Student: Which surface of the target does this antibody cover?

Tutor: A largely helical patch, with neighbouring loops, on a nucleotidyltransferase domain-containing protein from Brevibacillus. The structures here are predictions, and every verdict on binding is drawn from them, with nothing measured.

Student: The target sequence is: MHRQSIMNRIEQDLLKDSNILSVFYGGSIGNQNTDLHSDIDLRIVVKDEFYEEYLALKKQRAKNWGNVLFYEDDPLANYSVAHFSSFIKVDSFYYRAEDMQPSMVTS

The starting Fv, numbered sequentially along each chain, is: VH: EVKLEESGGGLVQPGGSMKLSCVASGFTFKDYVMNWVRQSPEKGLEWVAEIYQIGGKIGTHYAESVKGRFTISRDDSKSSVYLQMNNLRPEDTGIYYCTRQEGLLLSYWGQGTLVTVSA VL: DIVLTQSPASLAVSLGQRATISCRASESDDDEEPPPVNWFQQKPGQPPKLLIYSTSVLMSGVPARFSGSGSGTDFSLNIHPMEEDDIAMYFCQQSDIDSYTFGGGTKLEIK

The first round combines heavy D31N with light P36V and I97V. What happens?

Tutor: Heavy Asp31 rests on target Ser18 and forms a salt bridge with target Lys47. Light Pro36 lies against target Asn64, and light Ile97 against target Asn8 and Gln12. Predicted binding is reduced, and no reliable pose emerges. Losing the charge pair may contribute, but the swaps aren't separated here. The start remains the incumbent, our best design so far.

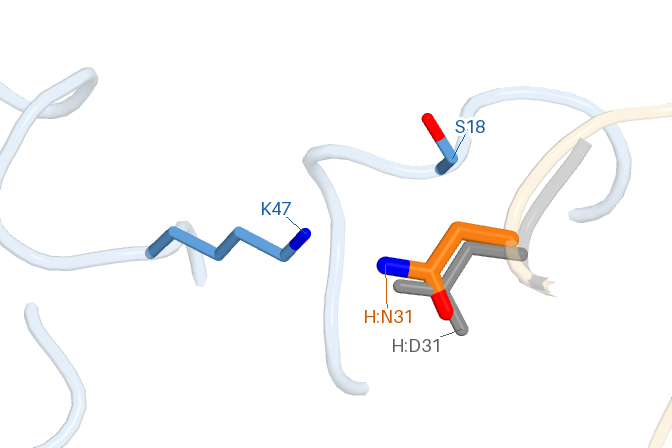
Heavy D31N overlaid on the earlier pose, with the old side chain gray, the new one orange, and target Ser18 and Lys47 blue. Throughout, dashed lines are the polar contacts of just the one model drawn; the discussion ignores those that don't recur across predictions.

Student: What about heavy G103D?

Tutor: Heavy Gly103, in CDR-H3, hydrogen-bonds backbone to backbone with target Lys16. The variant scores below the incumbent and can't be placed confidently. Such a close approach probably leaves little room for a side chain.

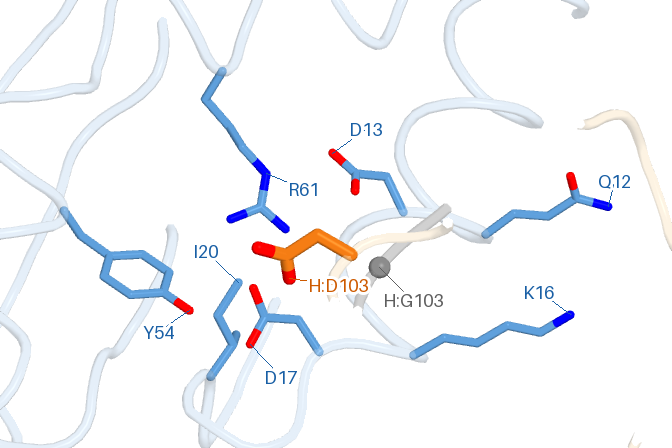
Heavy G103D overlaid on the earlier pose, near target Asp13, Lys16 and Asp17.

Student: And light P36L alone?

Tutor: This replaces the CDR-L1 proline lying against target Asn64. By the model, the design is less likely to bind. Its pose is uncertain, perhaps because proline's rigid ring helps shape the loop.

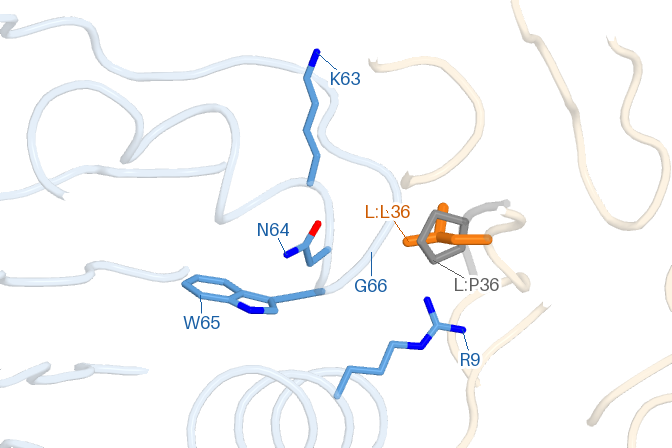
Light P36L near target Lys63, Asn64 and Trp65.

Student: How does light I97N fare?

Tutor: Light Ile97, in CDR-L3, sits against target Asn8 and Gln12. Predicted binding is improved, making this the incumbent. The asparagine only grazes target Gln12, but salt bridges appear on either side, from light Asp96 to target Arg9 and from light Asp98 to target Lys16. A polar residue may let the loop settle better against this polar helix.

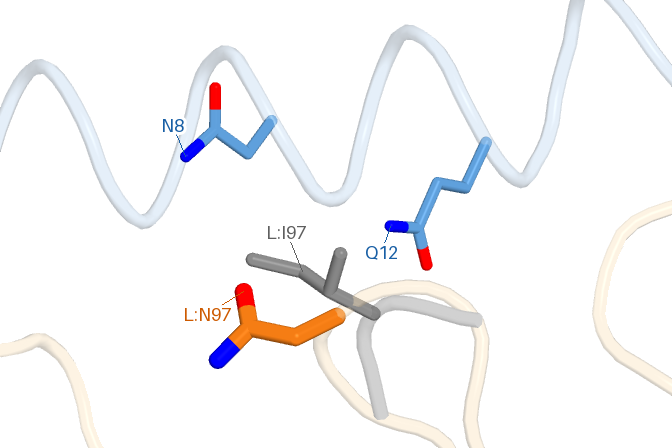
Light I97N with target Asn8 and Gln12.

Student: What does light E32V do?

Tutor: Light Glu32, in CDR-L1, leans on target Ser5. The swap scores far below the incumbent, with no dependable pose. A branched, nonpolar valine may suit neither the loop's shape nor its polar surroundings.

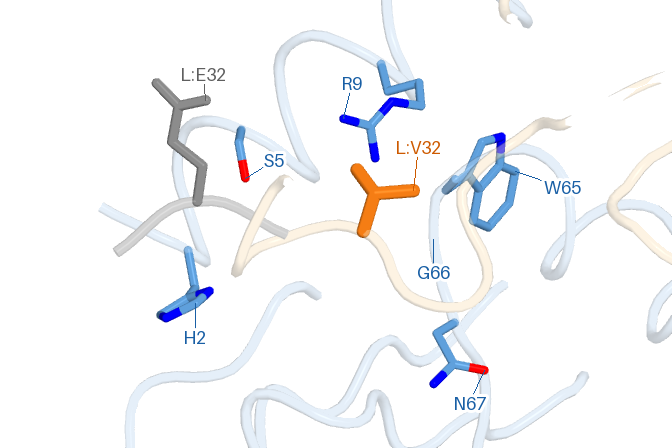
Light E32V overlaid on the earlier pose, near target His2, Ser5 and Arg9.

Student: And light D30Y, in the same loop?

Tutor: The backbone of light Asp30 hydrogen-bonds to target His2. With tyrosine, predicted binding is reduced and the placement becomes unclear. A backbone bond doesn't itself explain a side-chain preference, though the bulky ring might disturb the loop.

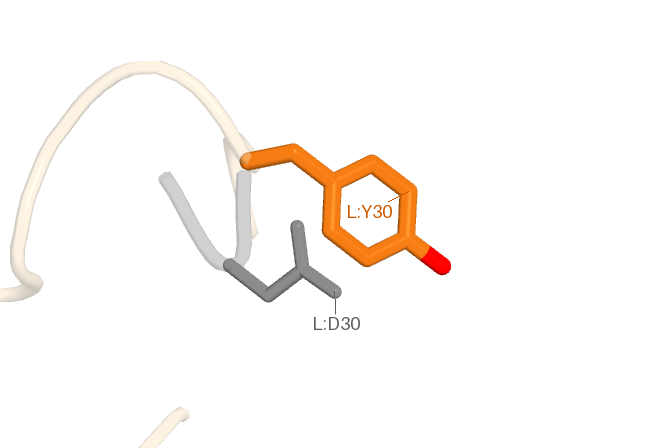
Light D30Y, with no target residue close enough to draw.

Student: Suppose heavy D31E, Y52N and E102Q come together.

Tutor: Heavy Asp31 meets target Ser18 and Lys47, heavy Tyr52 rests on target Lys16, and heavy Glu102 just brushes that lysine. This round scores far above the incumbent, and all three swaps carry forward.

Heavy Gln102 now sits against target Asp17 and hydrogen-bonds to it and to target Ser18. Heavy Glu31 keeps the salt bridge, while heavy Asn52 hardly reaches target Lys16. Hydrogen bonds also appear from the light Asn97 backbone to target Gln12, and from light Tyr100 to target Lys16. Trading an acid for an amide beside target Asp17 plausibly removes repulsion, though no swap can be credited alone.

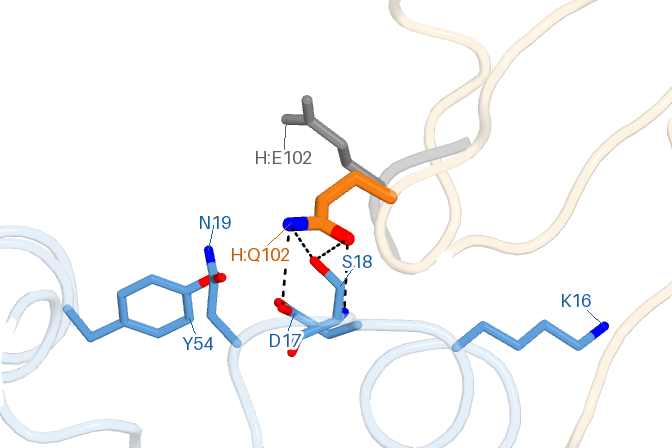
Heavy E102Q with target Lys16, Asp17 and Ser18.

Student: What of heavy E50L, G103L and L104S?

Tutor: Heavy Glu50 pairs with the charge of target Lys16, and heavy Gly103 bonds to its backbone. Heavy Leu104 lies across target Arg9, Gln12 and Asp13. Predicted binding is sharply reduced, and no convincing pose remains. Lost charge pairing, crowding and lost packing could each contribute.

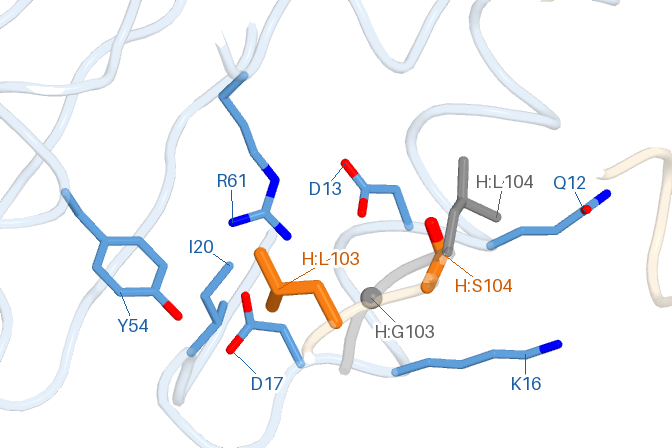
Heavy G103L and L104S overlaid on the earlier pose, near target Gln12, Asp13 and Lys16.

Student: How about heavy G56L?

Tutor: Heavy Gly56, in CDR-H2, has no consistent contact with the target. The variant is much less likely to bind, by the model, and its pose is unresolved. Contacts don't explain this; the loop may need a backbone shape that favors glycine.

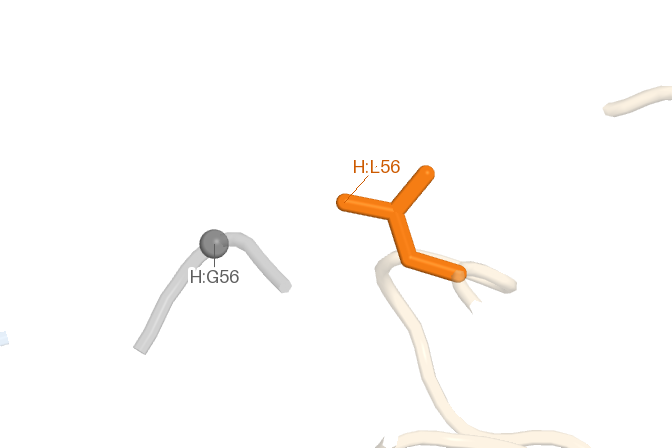
Heavy G56L overlaid on the earlier pose, with no target residue in drawing range.

Student: What happens with light D98N?

Tutor: Light Asp98 touches target Gln12, bonds to it through its own backbone, and forms a salt bridge with target Lys16. The variant scores above the incumbent and replaces it. Asparagine keeps the contacts with target Gln12 and now hydrogen-bonds to the lysine. Since heavy Glu50 already pairs with that charge, a neutral partner may be enough here.

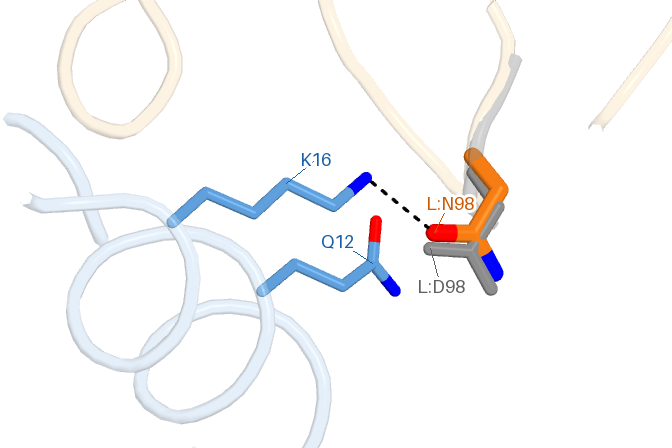
Light D98N with target Gln12 and Lys16.

Student: And heavy N52L with light E32K and P35S?

Tutor: Heavy Asn52 skims target Lys16, and light Pro35 skims target Arg9. Light Glu32 rests on target Ser5, its backbone bonded to target His2. Predicted binding is greatly reduced. The antibody sits differently, with heavy Leu52 on target Phe24 and Ile29, the light Ser35 backbone bonded to target Gln4, and light Lys32 lacking a steady partner. Reversing a charge and removing a proline may unsettle CDR-L1, but the heavy swap could matter too.

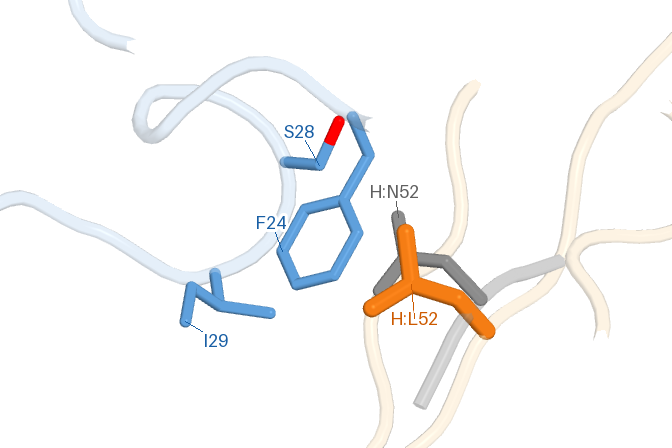
Heavy N52L near target Phe24 and Ile29, with the old binder overlaid.

Student: What does light V57T bring?

Tutor: Light Val57, in CDR-L2, nestles against target Gln60. Threonine scores far below the incumbent. The pose changes, leaving it only a glancing contact with target Ala56. The two side chains are similar in size, so replacing a methyl with a hydroxyl may spoil a nonpolar contact.

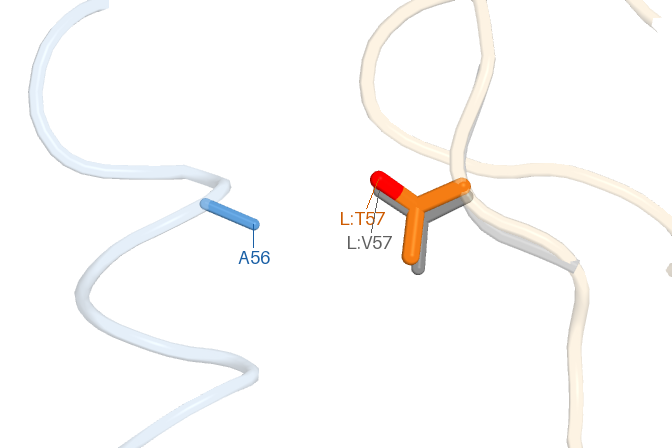
Light V57T near target Ala56, with the old binder overlaid.

Student: How does heavy G56L do on the present incumbent?

Tutor: The glycine still has no stable target partner. Again predicted binding is strongly reduced, with no trustworthy pose, which fits a role in shaping the loop.

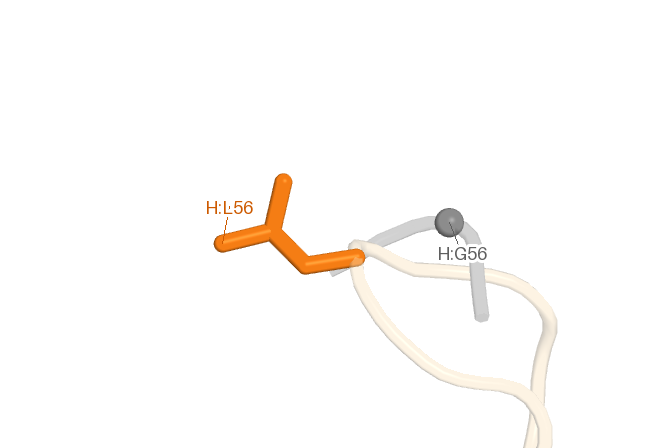
Heavy G56L on the earlier pose, with no target residue near enough to show.

Student: And light E32V, V57T and D96E together?

Tutor: Light Glu32 contacts target His2 and Ser5, light Val57 meets target Gln60, and light Asp96 pairs with target Arg9. The model finds this design far less likely to bind and cannot settle on a pose. The first two swaps each do badly alone, so we learn little about the longer acid at light position 96.

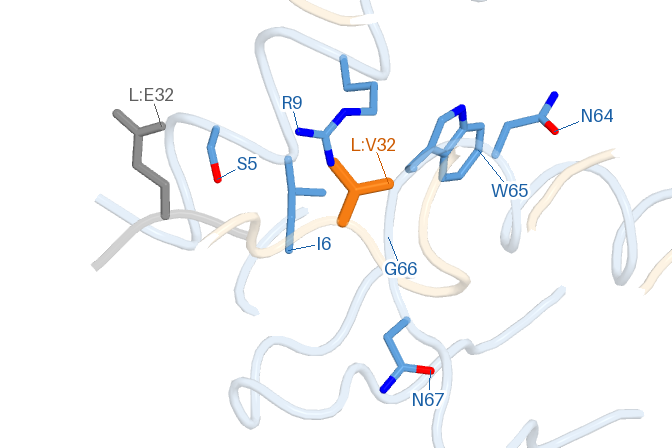
Light E32V overlaid on the earlier pose, near target Ser5, Ile6 and Arg9.

Student: What about heavy I58Y?

Tutor: Heavy Ile58, in CDR-H2, makes no lasting target contact. The swap scores far below the incumbent. Tyrosine finds no partner either, while heavy Ile54 loses its contact with target Leu15. The backbone bonds from light Glu32 to target His2 and from light Asn97 to target Gln12 also disappear. The larger ring may shift the loops indirectly.

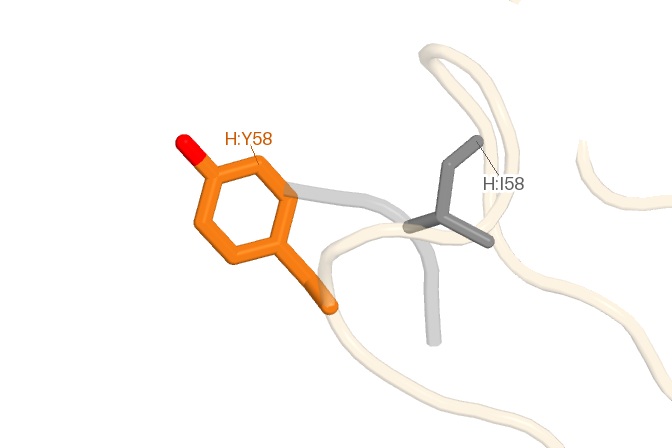
Heavy I58Y, with no target residue close enough to draw.

Student: And heavy Q101Y and G103Y with light P34F?

Tutor: Heavy Gln101 brushes target Lys16, heavy Gly103 bonds to that lysine's backbone, and light Pro34 grazes target Arg9, Gly66 and Asn67. Predicted binding is greatly reduced.

Heavy Tyr101 now rests on the lysine, and light Phe34 touches as lightly as the proline. Heavy Tyr103 reaches target Leu57, Arg61 and Asn64 but gives up the glycine's bond. Despite some gains elsewhere, heavy Tyr32 loses target Ser18, and heavy Gln102 no longer lies against target Asp17. Added bulk probably displaces CDR-H3, though the swaps aren't isolated.

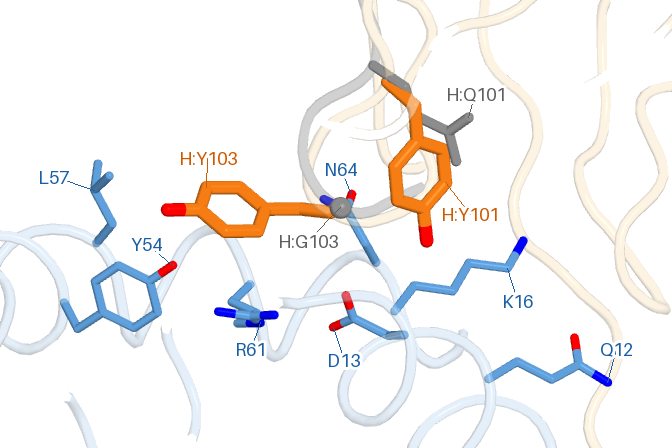
Heavy G103Y and Q101Y near target Lys16, Leu57, Arg61 and Asn64, with the old binder overlaid.

Student: Which design comes out best overall?

Tutor: The one carrying heavy D31E, Y52N and E102Q with light I97N and D98N. It scores far above the start, and its interface is confidently predicted.

Its sequence is: VH: EVKLEESGGGLVQPGGSMKLSCVASGFTFKEYVMNWVRQSPEKGLEWVAEINQIGGKIGTHYAESVKGRFTISRDDSKSSVYLQMNNLRPEDTGIYYCTRQQGLLLSYWGQGTLVTVSA VL: DIVLTQSPASLAVSLGQRATISCRASESDDDEEPPPVNWFQQKPGQPPKLLIYSTSVLMSGVPARFSGSGSGTDFSLNIHPMEEDDIAMYFCQQSDNNSYTFGGGTKLEIK

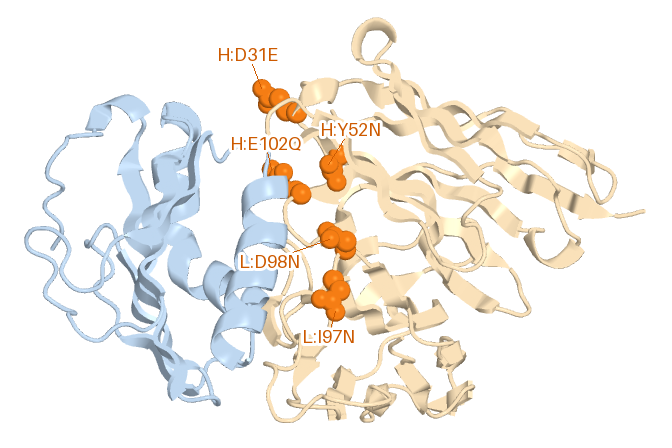
The whole final complex, with the target pale blue, the binder pale orange, and side chains that differ from the start as orange spheres.

Student: So what does this target want from a binder?

Tutor: The predictions favor surrounding target Lys16 with an acid at heavy 50, glycine at heavy 103, and neutral hydrogen-bonding partners in light Asn98 and Tyr100. Along the same helix, they favor heavy Leu104 for packing, light Asp96 facing target Arg9, and asparagine over isoleucine at light 97. Heavy Gln102 and Tyr32 serve target Ser18, and an acid at heavy 31 meets target Lys47, though none of those three is tested alone.

They also favor keeping the acidic stretch from light Asp30 to Glu33 against the target's N-terminal end, light Pro36 on target Asn64, and nonpolar light Val57 on target Gln60. They argue against valine at light 32, replacing glycine at heavy 56 or 103, and tyrosine at light 30 or heavy 58. Even a residue with no steady target contact can matter greatly to predicted binding.